Student: How can a binder grip a surface that mixes small hydrophobic side chains with arginine, lysine and histidine? That is the problem posed by this site on the iron-chelate-transporting ATPase from Syntrophaceticus schinkii.

The target, possibly one domain of the protein: MELINSGPTVYVLGGAGSGAPLYRFLNKCGFSIMTGVLHENDIDYHVGKALGARVIGEKAFEEISDQSFNKAVLLSQQVPYIVESGYPVGSFNRRNVDLTRHLLAYDKVIYSLRSSEEAGMLYGKDSAKMVFCPNYSNLLKKLKKYIP

The starting minibinder: MNEESRRLFAAMDPSDKRFVIHLVEEVIETDNLKLLKVVAKDFKAGEDLFDPDDPFYDDSMVEFLELLVEEFGNDENPREGLADILKELRERQ

Folding the sequences together gives this model.
Amino acid sequence: MELINSGPTVYVLGGAGSGAPLYRFLNKCGFSIMTGVLHENDIDYHVGKALGARVIGEKAFEEISDQSFNKAVLLSQQVPYIVESGYPVGSFNRRNVDLTRHLLAYDKVIYSLRSSEEAGMLYGKDSAKMVFCPNYSNLLKKLKKYIP
Amino acid sequence: MNEESRRLFAAMDPSDKRFVIHLVEEVIETDNLKLLKVVAKDFKAGEDLFDPDDPFYDDSMVEFLELLVEEFGNDENPREGLADILKELRERQ
Repeated sequence: MELINSGPTVYVLGGAGSGAPLYRFLNKCGFSIMTGVLHENDIDYHVGKALGARVIGEKAFEEISDQSFNKAVLLSQQVPYIVESGYPVGSFNRRNVDLTRHLLAYDKVIYSLRSSEEAGMLYGKDSAKMVFCPNYSNLLKKLKKYIP
Repeated sequence: MNEESRRLFAAMDPSDKRFVIHLVEEVIETDNLKLLKVVAKDFKAGEDLFDPDDPFYDDSMVEFLELLVEEFGNDENPREGLADILKELRERQ
């Protein structure tokens, strides 16, 4: 069984271990999880797979291909929810910054666990389009109307 | 497994039990004890994001992972011991 939950899909913009507790939390809430554009060397690639998430990424020693990135753009635009962890940006998750910029330009609503100050440094004025959530309970309240 | 680890596993909800089993499988498959250590640390750090009133809050899994790291953190050849753990976890699931 590859799917753990039947609830709506959340696309997680994660990396560097910050996704692990977020995946667990969302999974317990009943969401299906998709995540992406992570190299195999990013720990959140493996945690996502262990939780049954659909992980879009590349094996170690390969750059994230444009094909994988474009797949992630297409799929993340189609899901009802986008959640950003407060991941530290590094070489194995860098394309998540580009994907976030794409989604903000597309006017997709992103629920973020970053501080607004960090988001401003990464995304500039477009960070004003984000919905900032200080903790998991706050995030759940904003998503909960779509979970039975 | 020791008695405390068994107690912690028994207290987990089914999704946490599935996660622990899959994590141990991945650690064995990739021969990567660092994966276990980093995951345990990351889940511990994530506890600060839980509201005390969160109905899903439960630290049994975090405590279990910390015990597993303590047992295998200095083990030069943890694969057989982890395989024994995995067998027992599957039986107790």

Tutor: It needs to cover the nonpolar patches while giving the charges suitable partners. All structures and outcomes here come from computer prediction, with no experimental confirmation.

Student: Does F43A/L49I improve binding?

Tutor: No, a large regression is predicted. Binder F43 lies against target A20, P21 and R24, while binder L49 touches target Y136 and shares a backbone hydrogen bond with it. The variant has no reliable placement. Losing the ring may leave a gap, but either change could be responsible.

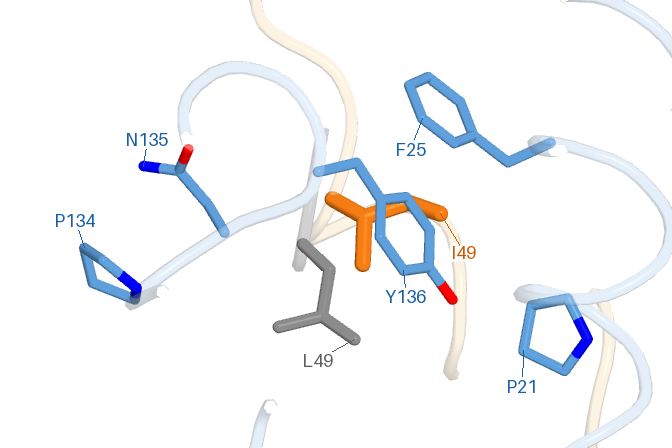
L49I near target F25 and Y136, overlaid on the earlier pose, with the old side chain gray, the new orange and target residues blue. Each close-up shows one of several predicted models, with close polar atoms joined by dashes; the text counts only contacts that most of the models share.

Student: Does D13S hold the target more firmly?

Tutor: No, much less firmly, the model predicts. Binder D13 forms a salt bridge with target K28, and with neutral serine no convincing complex emerges. That charge pairing probably helps anchor the binder.

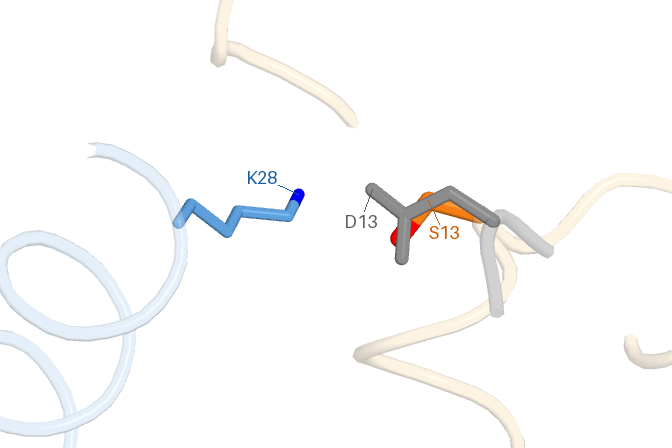
D13S beside target K28.

Student: What happens with E26T?

Tutor: Predicted binding improves, so this becomes the incumbent. The binder's glutamate hydrogen-bonds to target H46, whereas threonine rests against it. A compact side chain may fit this histidine better than a long, charged one.

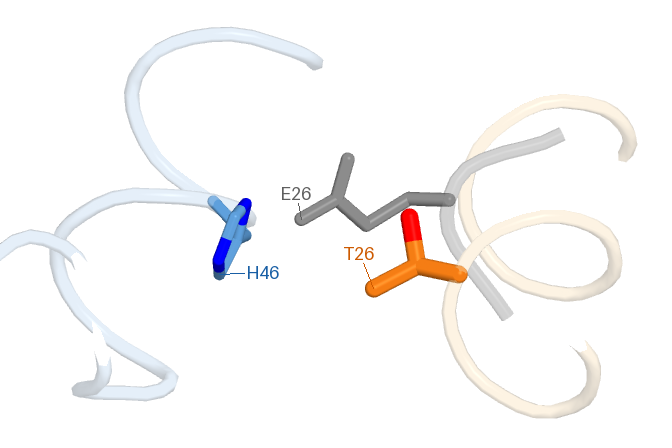
E26T beside target H46.

Student: Is binding diminished if we add H22N/D42A?

Tutor: No, it is predicted to be greatly enhanced, and both changes join E26T in the incumbent. Binder N22 keeps the histidine's contact with target A50 and adds a hydrogen bond to its backbone. Binder A42 retains contact with target S18 and also meets P21, plausibly sparing the cost of burying a charge. Elsewhere, binder S15, T30 and K34 engage target K28, H46 and I43, respectively. Neither change can take sole credit.

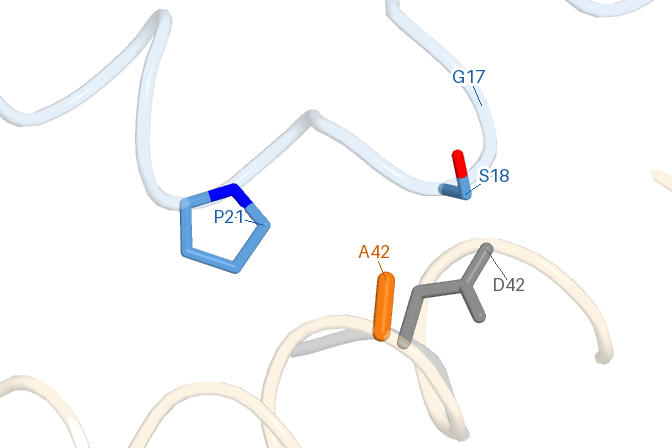
D42A near target G17, S18 and P21.

Student: Is F56I an improvement?

Tutor: No, predicted binding is neither better nor worse, so the incumbent stays. The binder's loop phenylalanine covers target F25, K28 and C29, while isoleucine makes no lasting contact. A new salt bridge from binder D59 to target R24 may compensate.

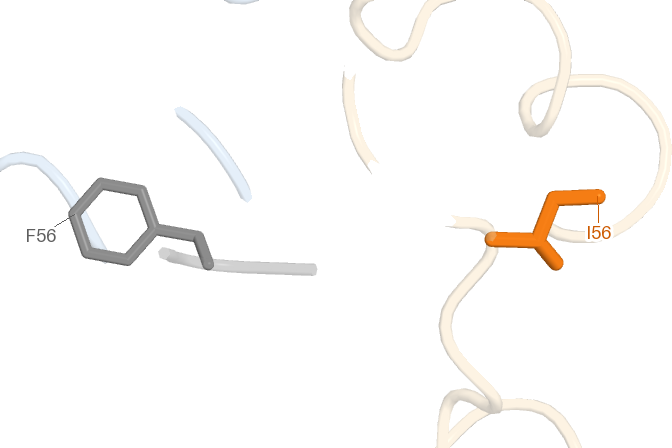
F56I, with the old binder overlaid on the new pose and no target residue close enough to draw.

Student: Does T26K/F43H give a firmer hold?

Tutor: No, a far looser one is expected. Binder K26 still touches target H46, and binder H43 keeps target A20 and P21 but loses R24. Either the long cation or the smaller, more polar ring could be at fault.

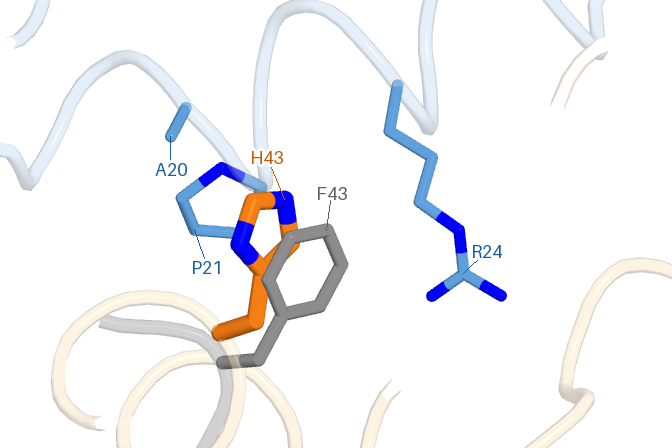
F43H near target A20, P21 and R24.

Student: What if we go with T30L/F56Y?

Tutor: Predicted binding gets weaker. Both binder positions keep their target partners, H46 for the leucine and F25, K28 and C29 for the tyrosine. Binder N22 loses its hydrogen bond and A42 leaves target P21, so extra bulk at either position may shift the fit.

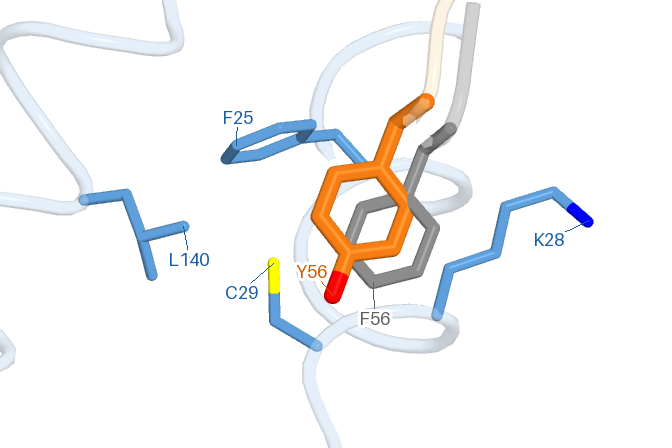
F56Y near target F25, K28 and C29.

Student: Does R18Y/L49F diminish binding?

Tutor: Yes, in the prediction. Binder Y18 settles against target M1, which arginine only grazes. Binder F49 preserves the leucine's interactions with target Y136 and reaches L113. Binder A42 loses target P21, but the contacts don't clearly explain the decline.

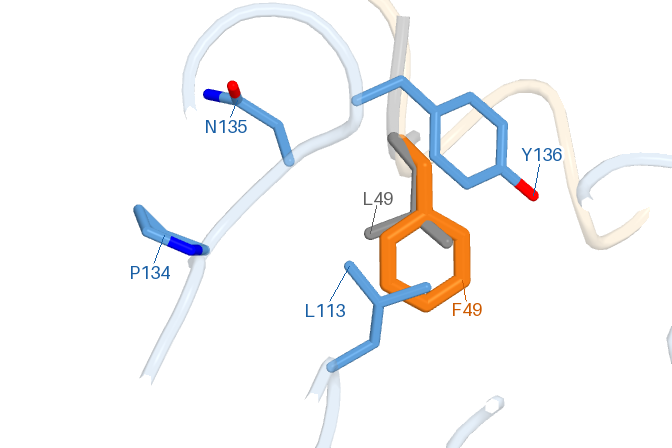
L49F near target L113 and Y136.

Student: Does L35R improve on the incumbent?

Tutor: No, it is a predicted regression. Like leucine, the binder's arginine touches target I43, and it adds a hydrogen bond to target N41. However, binder N22 loses its hydrogen bond, and T30 and K34 lose their contacts. Accommodating a long, charged side chain may disturb the neighbouring packing.

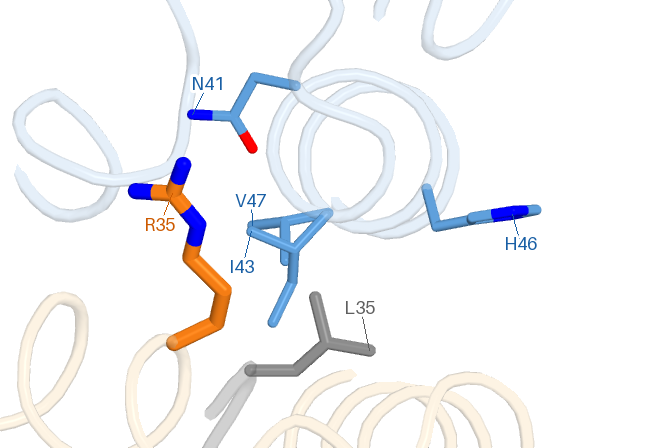
L35R near target N41 and I43.

Student: I'm curious whether D16E/A42E binds more firmly.

Tutor: No, far less firmly by prediction, with no dependable binding arrangement. Binder D16 forms salt bridges with target R24 and K28, and A42 sits against target S18 and P21. Glutamate could overreach at the first position, crowd the second, or both.

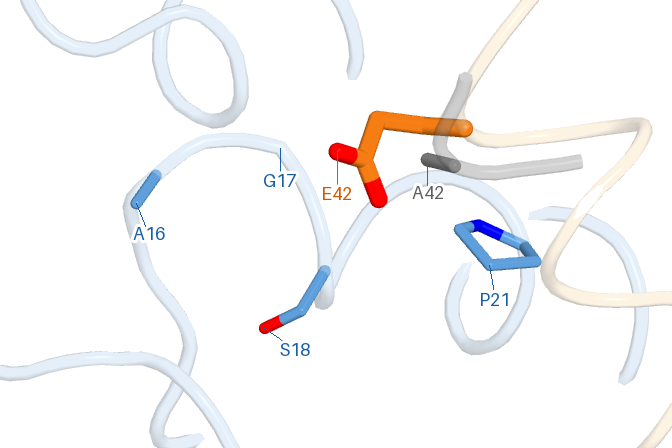
A42E near target G17, S18 and P21.

Student: What does N22Q do?

Tutor: Predicted binding is roughly unchanged, and the incumbent stays. The binder's glutamine still touches target A50 but loses the backbone hydrogen bond, while binder F19 gains target V47. That bond appears dispensable.

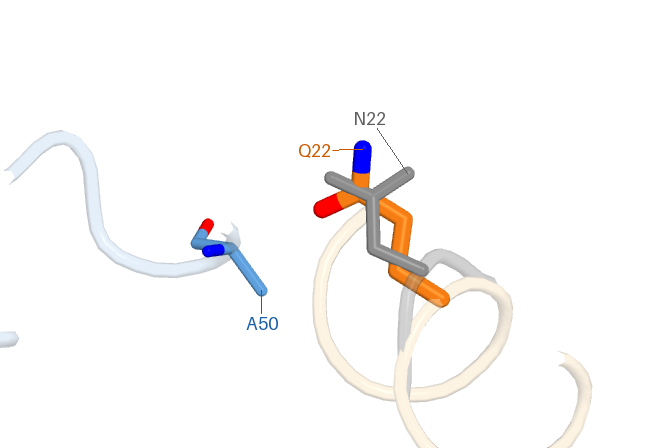
N22Q beside target A50.

Student: Is binding diminished with T30D?

Tutor: Yes, sharply, according to the model. The binder's aspartate replaces threonine's packing against target H46 with a hydrogen bond, while binder S15 and K34 lose their partners. As at position 26, this histidine seems better served by threonine than by a carboxylate.

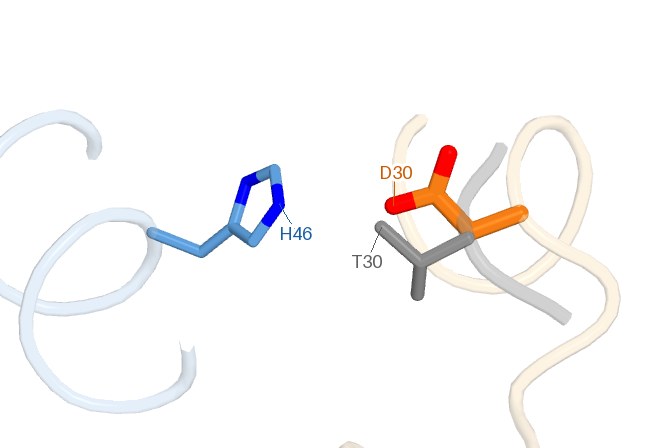
T30D beside target H46.

Student: Is A42L/D54E an improvement?

Tutor: No, a large predicted regression. Binder L42 meets target G17 and I43 instead of S18 and P21, suggesting it outgrows alanine's space. But binder E54 also loses aspartate's hydrogen bond to target S137, so the blame cannot be assigned.

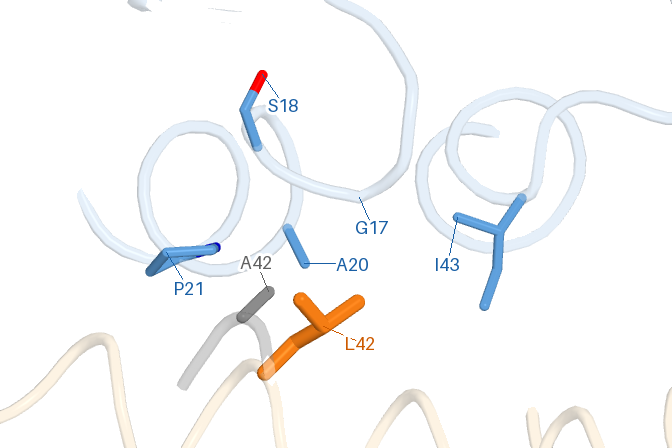
A42L near target G17, S18, P21 and I43.

Student: Does F43Y hold the target more firmly?

Tutor: No, less firmly in the prediction. The binder's ring still meets target A20, P21 and R24, though binder D54 loses its hydrogen bond to target S137. The added hydroxyl may sit poorly in this largely nonpolar spot.

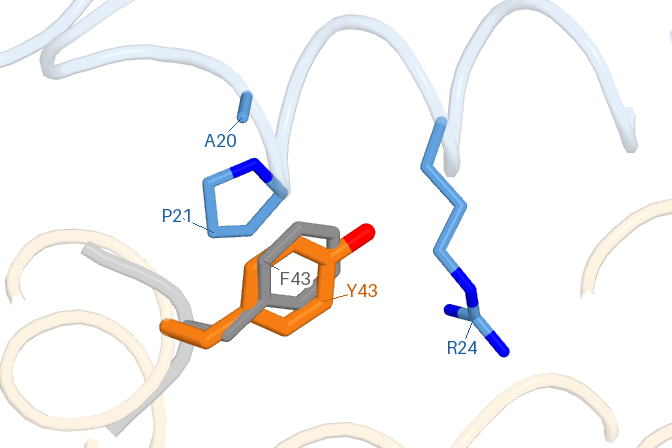
F43Y near target A20, P21 and R24.

Student: And what happens with F43Q?

Tutor: Predicted binding weakens. The binder's glutamine keeps target A20 and P21 and hydrogen-bonds to the A20 backbone, but loses R24. A polar bond apparently cannot replace phenylalanine's broad hydrophobic face.

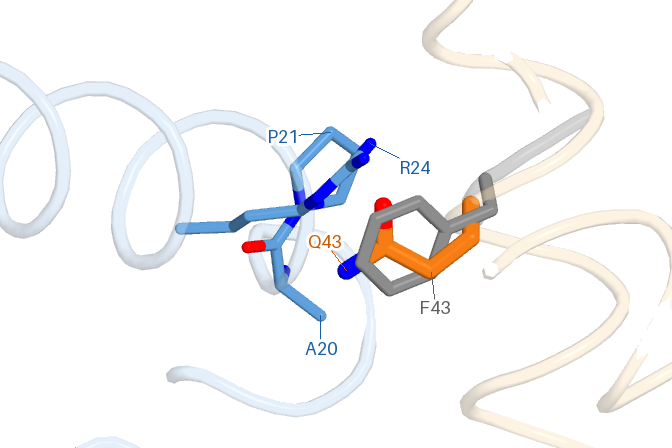
F43Q near target A20, P21 and R24.

Student: Which design comes out best?

Tutor: The one carrying H22N/E26T/D42A, predicted to bind far better than the start, with a confidently modelled interface.

Its sequence: MNEESRRLFAAMDPSDKRFVINLVETVIETDNLKLLKVVAKAFKAGEDLFDPDDPFYDDSMVEFLELLVEEFGNDENPREGLADILKELRERQ

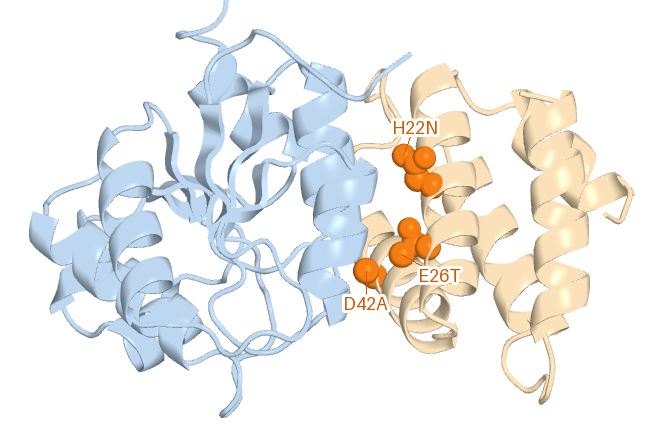
The final complex, with the target pale blue, the binder pale orange and side chains that differ from the start as orange spheres.

Student: So what does this target want?

Tutor: The predictions favor binder aspartates at 13 and 16 facing target K28 and R24, phenylalanine at 43 over target A20, P21 and R24, and leucine at 35 against target I43. They favor compact threonines at 26 and 30 beside target H46, and either amide at 22 beside target A50. Alanine at 42, leucine at 49 and aspartate at 54 seem worth keeping, though they, like D16, change only in pairs. Position 56 tolerates isoleucine.

They argue against removing the charge at binder position 13, putting acids beside target H46, or making positions 35 and 43 more polar, even when that gains a hydrogen bond.